# Editing an antibody Fv against 5-carboxymethyl-2-hydroxymuconate isomerase

Target, the isomerase from Hyphomicrobiales: MEPEIDLRAIVDAVHRSAVDSDLFKIGGIRVRTLKHEIYKVADGNPENAFLHVRVAILEGRSVPDREKLGNMTIEAVDKLLAKARAKRGIALSVEVGEIDHNMSLKRNTLHSQGSAA

Starting Fv: VH: QVQLLQSGAELVRPGSSVKISCKASGYDDTNFSIHWVKQRPGQGLEWIGQIEVKFGYTHYNGNFRDKATLTADKSSSTAYMHLSSLTSEDSAVYFCARFDRLYPSENYWGQGTLVTVSA VL: DIQMTQSPASLSVSVGETVTITCRASENIDGELIWYQQKQGKSPQLLVYAASNLEDGVPSRFSGSGSGTQYSLKINSLQSEDFGSYYCQHYEKGTVTFGAGTKLEIK

Co-folded model of the target and the binder:
């Protein structure tokens, strides 16, 4: 099956948007995908598809910053849907949500390993 | 490869204004921010602010908020910096730059634009 | 906003000597620090990124180190082409901060 949507390209585009938004430390960015096998979109036409991106970011960012993140993300993903859009209806959405600071616990060595003196 | 080409040197009088440009080539319709940096003769680098060229989002150093205004024309991939109410303290070389936080080897600097404020 | 305190402001040294330039951040920056070299009349040139990674083409006599709030650029066995100005940079939350710079001069 030839994919109409290149999920690797989507992951790369979302990751790049998060970096370019200036709202994340690099080591805190994680992007992953989930494919739904059973779904019904809009009027139920089996040719309809959807792509939803949920971006979760620590609370404390301003509304304009979260709008920037959302706008950058949806544009980057939208550019990658031209092939699929030529063949079917697609609902694309991006949601920017906040994580409660006190409920976000991390042990992270992915960024800045520190140099031994 | 991105290249940044800045407009030529400016000689201006105190109290006037100037607008300098930074044209990006090799831009591929991804998000692209242009940063502006001031350097007075014999002095260090001072960050002025940035503009994201596609959406026009800006972020300023507070010290420059009343001095510099950043704009962009996405169709030409050109960023602009307008400096107002010029004094001798504004005489400097002004660089535009792209900083890539993932791939710093992709950091690019323009050649600099000399602005001289002289009575 | 994060402040970057760079020292010393200037050094007068001879070819063959070893120098260390430091940057202190006002808060933990997790190694997100860049070192530049700038020659007179030129744009800054990247030397080190992520505190300790040498840019391709940079001689191995340069090294970066540090973590948390304390970072250093070391130049072993100085060469005549190493004289110039050096700056650290940090980029976070849309804001770029440079250290004040270190002018490295021939004694």
């Amino acid at each position: 099956m030839e994919p109409e949507i290149d999920l690797r390209a989507i992951v790369d585009a979302v990751h790049r948007s998060a970096v370019d938004s200036d709202l994340f430390k690099i080591g805190g960015i994680r992007v992953r995908t989930l494919k739904h096998e059973i779904y019904k979109v809009a009027d139920g036409n089996p040719e309809n598809a959807f792509l939803h991106v949920r971006v979760a970011i620590l609370e404390g960012r301003s509304v304009p910053d979260r709008e920037k993140l959302g706008n950058m993300t949806i544009e980057a993903v939208d550019k990658l849907l031209a092939k699929a859009r030529a063949k079917r209806g697609i609902a694309l959405s991006v949601e920017v949500g906040e994580i409660d600071h006190n409920m976000s616990l991390k042990r992270n060595t992915l960024h800045s390993q520190g140099s031994a003196a | 490869q991105v290249q940044l080409l800045q407009s030529g040197a400016e000689l201006v009088r105190p109290g006037s204004s100037v607008k300098i440009s930074c044209k990006a080539s090799g831009y591929d319709d991804t998000n692209f921010s242009i940063h502006w940096v001031k350097q007075r003769p014999g002095q260090g680098l001072e960050w002025i602010g940035q503009i994201e060229v596609k959406f026009g989002y800006t972020h300023y150093n507070g010290n420059f908020r009343d001095k510099a205004t950043l704009t962009a024309d996405k169709s030409s991939s050109t960023a602009y910096m307008h400096l107002s109410s010029l004094t001798s303290e504004d005489s400097a070389v002004y660089f535009c730059a792209r900083f890539d936080r993932l791939y710093p080897s992709e950091n690019y600097w323009g050649q600099g634009t000399l602005v001289t404020v002289s009575a | 906003d994060i402040q970057m305190t760079q020292s010393p402001a200037s050094l007068s040294v001879s070819v063959g000597e070893t120098v260390t330039i430091t940057c202190r951040a006002s808060e933990n920056i997790d190694g997100e620090l860049i070192w530049y070299q700038q020659k007179q009349g030129k744009s800054p040139q990247l030397l080190v990124y992520a505190a300790s990674n040498l840019e391709d083409g940079v001689p191995s006599r340069f090294s970066g180190s540090g973590s948390g709030t304390q970072y250093s650029l070391k130049i072993n066995s100085l060469q005549s082409e190493d004289f110039g100005s050096y700056y650290c940079q940090h980029y976070e939350k849309g804001t770029v901060t440079f250290g004040a710079g270190t002018k490295l001069e021939i004694k």

Residues were numbered sequentially along each chain, not by an antibody scheme. All structures and binding effects were computed rather than measured, and may be mistaken.

The site comprised two helices and a loop. Heavy CDR-H1 and CDR-H2 lay along the helix bearing target Met72, Glu75 and Lys79. CDR-H3 met the helix bearing target Arg16 and Val19 and reached Phe24 and Ile26. In the loop, target Asp22 hydrogen-bonded with heavy Gln50 and light Tyr91, while target Lys25 paired with light Asp30. Each round edited the baseline, the best design so far.

## Round 1: heavy F55Y and L102S

The F55Y/L102S variant was predicted to bind far worse and was dropped. Heavy Phe55 had rested against target Asn71, Met72 and Glu75, and heavy Leu102 against target His15 and Val19. No reliable pose emerged. Added polarity may have weakened either hydrophobic contact, but the edits could not be separated.

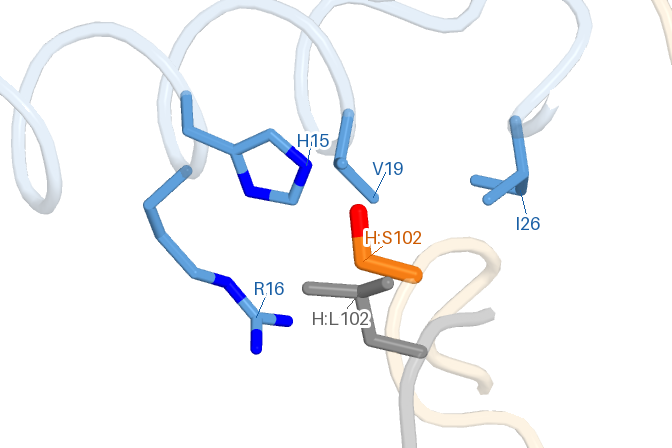
Heavy L102S overlaid on the earlier pose, with the old side chain gray, the new one orange, and target His15, Arg16, Val19 and Ile26 blue. Each close-up shows one of several predicted models, with close polar atoms joined by dashes; some don't hold up in repeat predictions, and the text doesn't count them.

## Round 2: heavy L102I and light Y91F

After L102I and Y91F, the Fv was expected to bind more loosely, so the baseline stood. Light Tyr91 lost the hydroxyl that bonded to target Asp22, and heavy residue 102 changed its branching beside target Val19. Either could have mattered, and the new pose was uncertain.

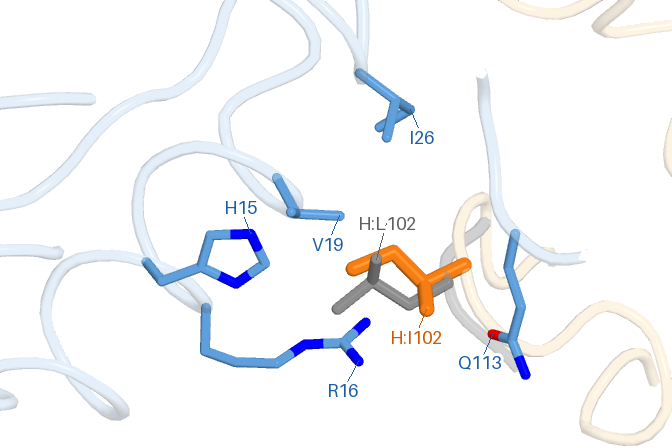
Heavy L102I with target His15, Arg16, Val19 and Ile26.

## Round 3: heavy R101Y

With R101Y, modelled binding appeared greatly diminished, and the edit was discarded. Heavy Arg101 had hydrogen-bonded to the target Phe24 backbone and leaned on Ile26. The variant could not be placed confidently; tyrosine probably lacked arginine's flexible reach and multiple donors.

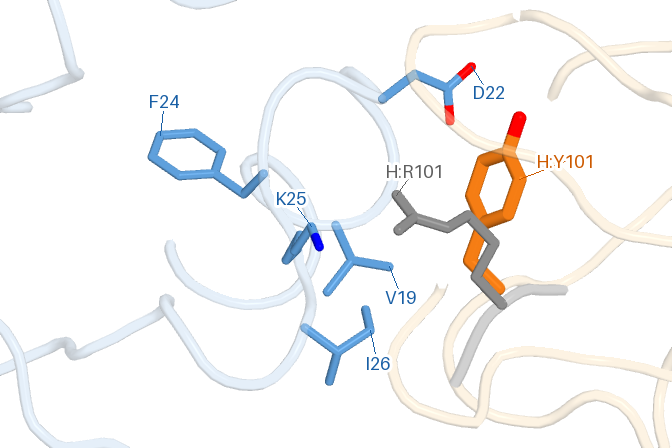
Heavy R101Y overlaid on the earlier pose, with target Asp22, Phe24 and Ile26.

## Round 4: heavy F55W

The predicted affinity with F55W roughly equalled that of the baseline, which was retained. Heavy Trp55 covered target Asn71, Met72 and Glu75 as phenylalanine had, suggesting room for a larger ring. New light-chain contacts with target Lys25 brought no evident benefit.

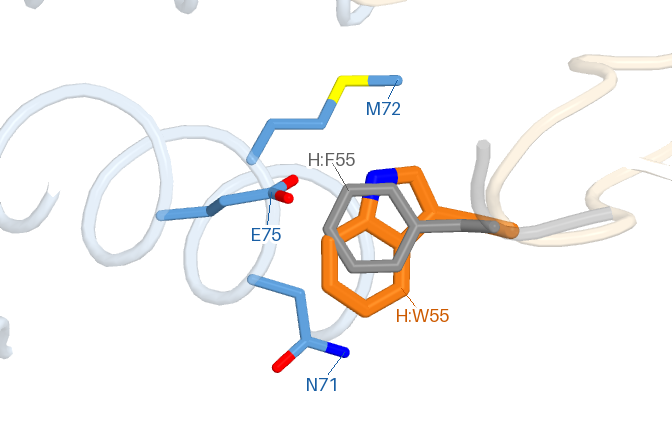
Heavy F55W with target Asn71, Met72 and Glu75.

## Round 5: light Y49W

In the Y49W variant, predicted recognition of the target was better, and it became the baseline. Light Tyr49, a framework residue, had made no stable contact. Tryptophan reached Gly114 and Ser115 in the target's C-terminal tail, plausibly because its broader ring could lie against these small residues. Heavy Glu106 also met target Ala116, and light Glu32 hydrogen-bonded to target Ser112.

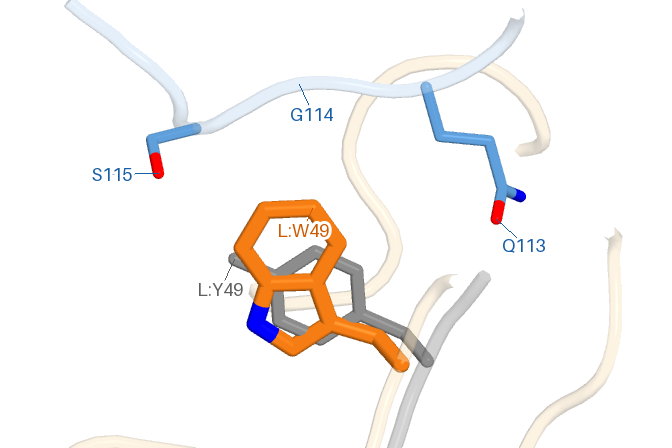
Light Y49W with target Gln113, Gly114 and Ser115.

## Round 6: heavy P104L

The P104L variant was computed to bind worse and was not kept. Heavy Pro104 had touched target Gln113; leucine instead touched Ser112 and formed backbone hydrogen bonds with Gln113 and Gly114. Heavy Arg101 and Leu102 both lost target Ile26, however, suggesting that extra tail contacts did not repay lost hydrophobic packing.

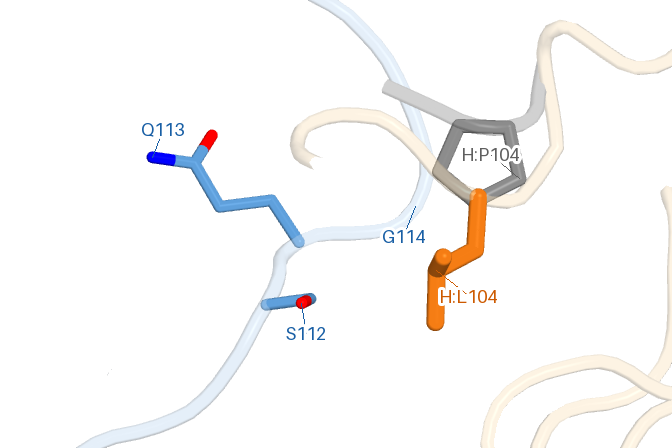
Heavy P104L with target Ser112, Gln113 and Gly114.

## Round 7: heavy P104Y

After P104Y, predicted binding was looser, and proline stayed. Heavy Tyr104 gave up target Gln113 without finding another partner, and heavy Leu102 lost target Ile26 and Gly114. Both replacements suggested that proline's rigidity held CDR-H3 in a useful shape.

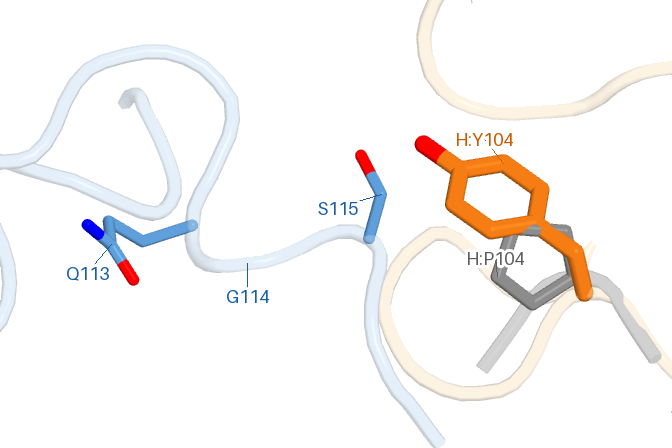
Heavy P104Y with target Gln113, Gly114 and Ser115.

## Round 8: heavy K54R

In the presence of K54R, computed binding appeared essentially unaffected, leaving the baseline unchanged. Like lysine, heavy Arg54 formed a salt bridge with target Glu75 while lying near the like-charged Lys79, so the electrostatic balance was probably similar.

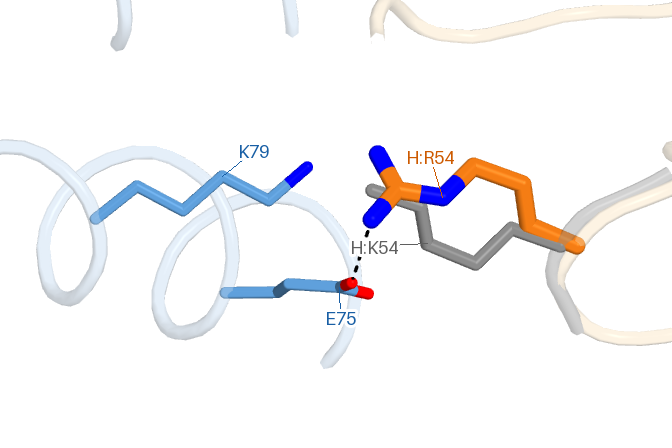
Heavy K54R with target Glu75 and Lys79.

## Round 9: heavy D29Y

The modelled affinity with D29Y trailed that of the baseline, and the edit was dropped. Heavy Asp29 had formed a salt bridge with target Lys79, whereas neutral tyrosine found no lasting partner. Heavy Leu102 also left target Val19 and Ile26. Light-chain gains at target Lys25 and Ile26 apparently did not compensate.

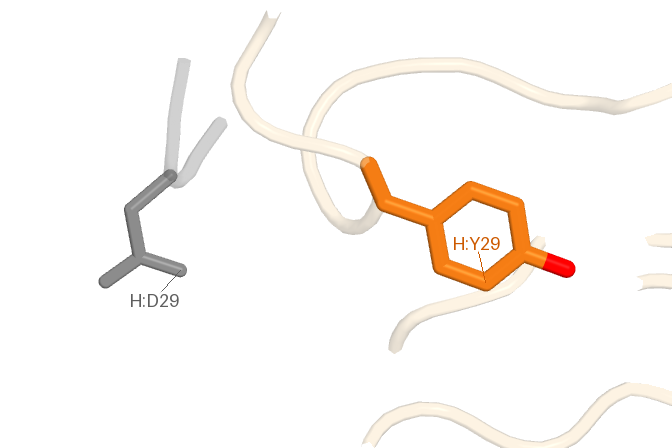
Heavy D29Y, with the old binder overlaid on the new pose and no target residue near enough to draw.

## Round 10: heavy F55I

In the F55I variant, predicted recognition was much poorer, so phenylalanine remained. No dependable pose was found. Since tryptophan had been tolerated, the helix surface around target Met72 seemed to suit a flat aromatic ring better than a branched aliphatic chain.

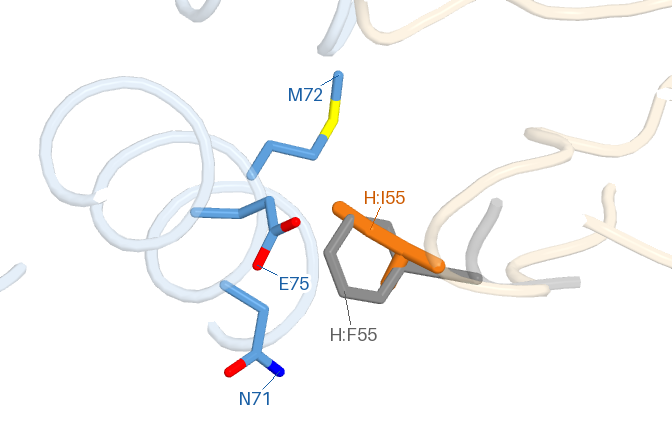
Heavy F55I with target Asn71, Met72 and Glu75.

## Round 11: light G94L

The G94L variant was expected to bind far worse and was set aside. Light Gly94 had only grazed target Asp22, and the variant's pose was unresolved, so contacts did not explain the loss. Leucine may have crowded the interface or distorted CDR-L3.

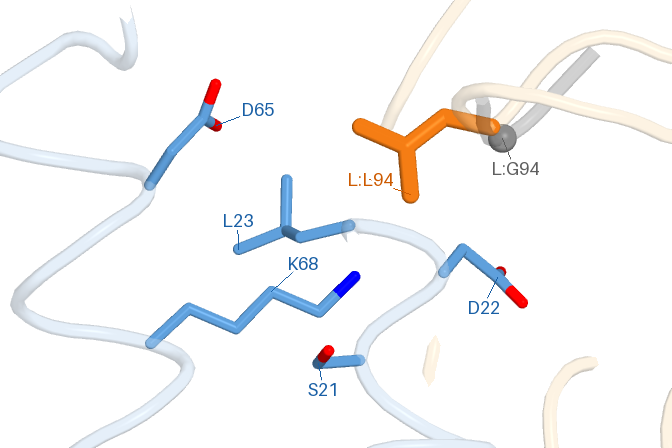
Light G94L with target Asp22, Leu23, Asp65 and Lys68.

## Round 12: heavy E52R

After E52R, the Fv was predicted to bind more tightly and became the baseline. Heavy Glu52 had lacked a consistent partner. Arginine formed a salt bridge with target Asp20 and lay against both it and Met72, so charge reversal and added length probably both helped. Light Ala50 also gained contact with target Gln113.

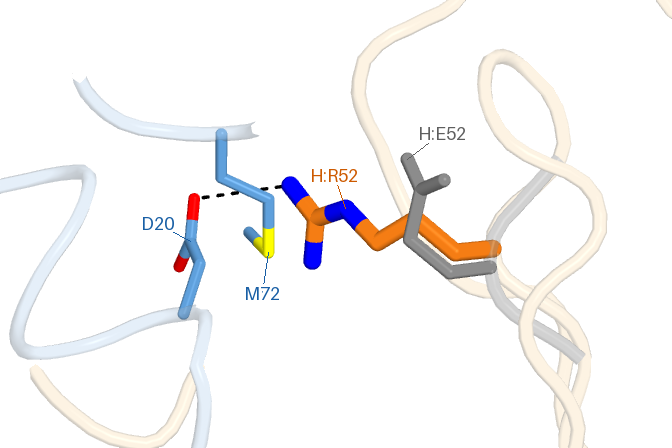
Heavy E52R with target Asp20 and Met72.

## Round 13: light E92D and K93M

With E92D and K93M, modelled binding appeared little changed, and the pair was not adopted. Light Lys93 had merely brushed target Asp22, whereas methionine settled against Leu23. Light Asp92 preserved the salt bridge to target Lys25, but light Asp30 lost its own. Gain and loss may have cancelled.

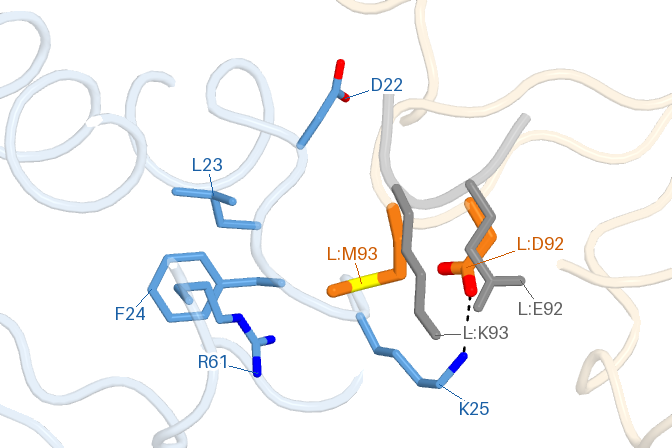
Light K93M and E92D with target Asp22, Leu23 and Lys25.

## Round 14: heavy R101G and light Y91N

The computed affinity with R101G and Y91N fell far below that of the baseline, which stood. Heavy Arg101 had bonded to the backbone of target Val19 and Phe24 and formed a salt bridge with Asp22, also the partner of light Tyr91. No credible pose remained. The smaller residues probably could not sustain this network, though their separate effects were unknown.

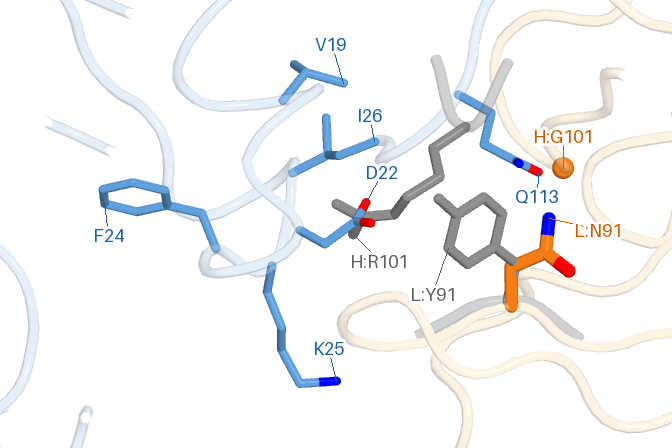
Heavy R101G and light Y91N overlaid on the earlier pose, with target Val19, Asp22, Phe24 and Ile26.

## Round 15: light L33F and K93M

In the L33F/K93M variant, predicted recognition was better, and both edits were carried forward. Light Met93 again made hydrophobic contact with target Leu23, while light Phe33 lost leucine's faint contact with target Gln113. Some CDR-H3 contacts with the tail disappeared, but heavy Arg101, heavy Leu102 and light Glu32 gained packing against target Val19, Arg16 and Ile26, respectively. Light Phe33 may have adjusted the loops indirectly, although neither edit was tested alone.

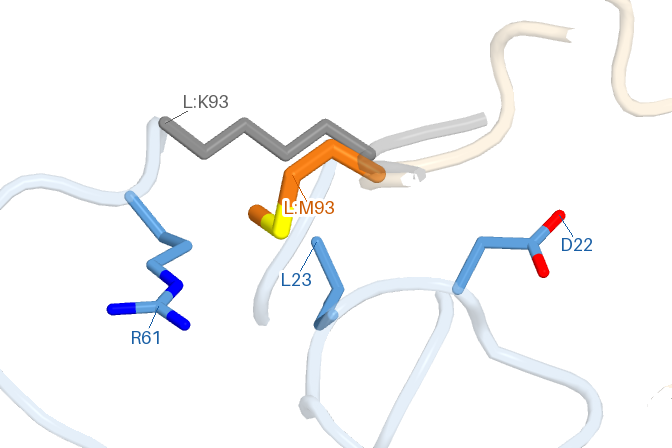
Light K93M with target Asp22, Leu23 and Arg61.

## Round 16: heavy R52V and light G94H

The R52V/G94H variant was predicted to bind worse and was discarded. Heavy Val52 lost target Asp20 and Met72 and scarcely reached Lys68. Light His94, far bulkier than glycine, lay against target Asp22, Leu23 and Asp65, hydrogen-bonding to the last. The pose shifted, and CDR-H3 lost packing against target Arg16, Val19 and Ile26. The losses apparently outweighed the gains, but could not be assigned to one edit.

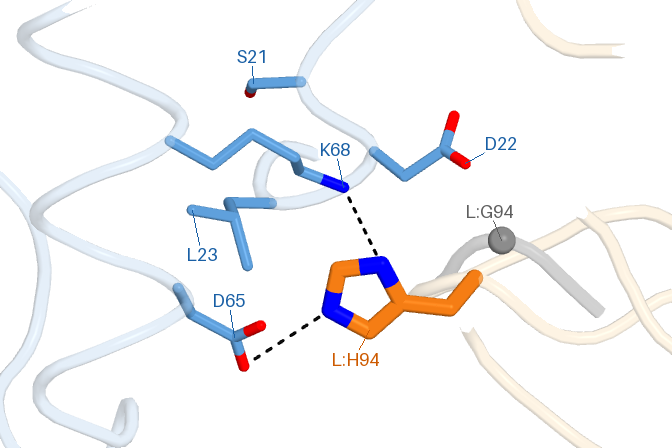
Light G94H with target Asp22, Leu23, Asp65 and Lys68.

## Final design: heavy E52R and light L33F, Y49W and K93M

The best design came from round 15: VH: QVQLLQSGAELVRPGSSVKISCKASGYDDTNFSIHWVKQRPGQGLEWIGQIRVKFGYTHYNGNFRDKATLTADKSSSTAYMHLSSLTSEDSAVYFCARFDRLYPSENYWGQGTLVTVSA VL: DIQMTQSPASLSVSVGETVTITCRASENIDGEFIWYQQKQGKSPQLLVWAASNLEDGVPSRFSGSGSGTQYSLKINSLQSEDFGSYYCQHYEMGTVTFGAGTKLEIK

It was predicted to bind far better than the starting Fv, with moderate confidence in its modelled interface.

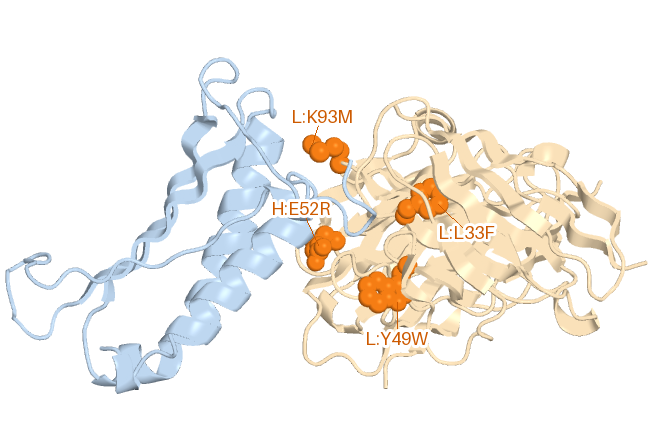
The final complex, with the target pale blue, the binder pale orange, and side chains that differ from the start as orange spheres.

## What the predictions favored

The predictions favored complementary charges: acidic heavy Asp29 and Asp100 opposite target Lys79 and Arg16, heavy Arg52 opposite target Asp20, and lysine or arginine at heavy 54 opposite target Glu75. Target Asp22 was served by hydrogen-bond donors at heavy Gln50, heavy Arg101 and light Tyr91.

Favored packing came from phenylalanine or tryptophan at heavy 55 over target Met72, heavy Leu102 over target Val19 and Ile26, and light Met93, introduced with light Phe33, over target Leu23. Light Trp49 also helped, although its tail contacts were not among the main ones in the final model.

The predictions argued against replacing heavy Asp29, Arg101 or Pro104, placing isoleucine at heavy 55, or adding bulk at light Gly94. New contacts did not pay when CDR-H3 lost its hold on target Ile26.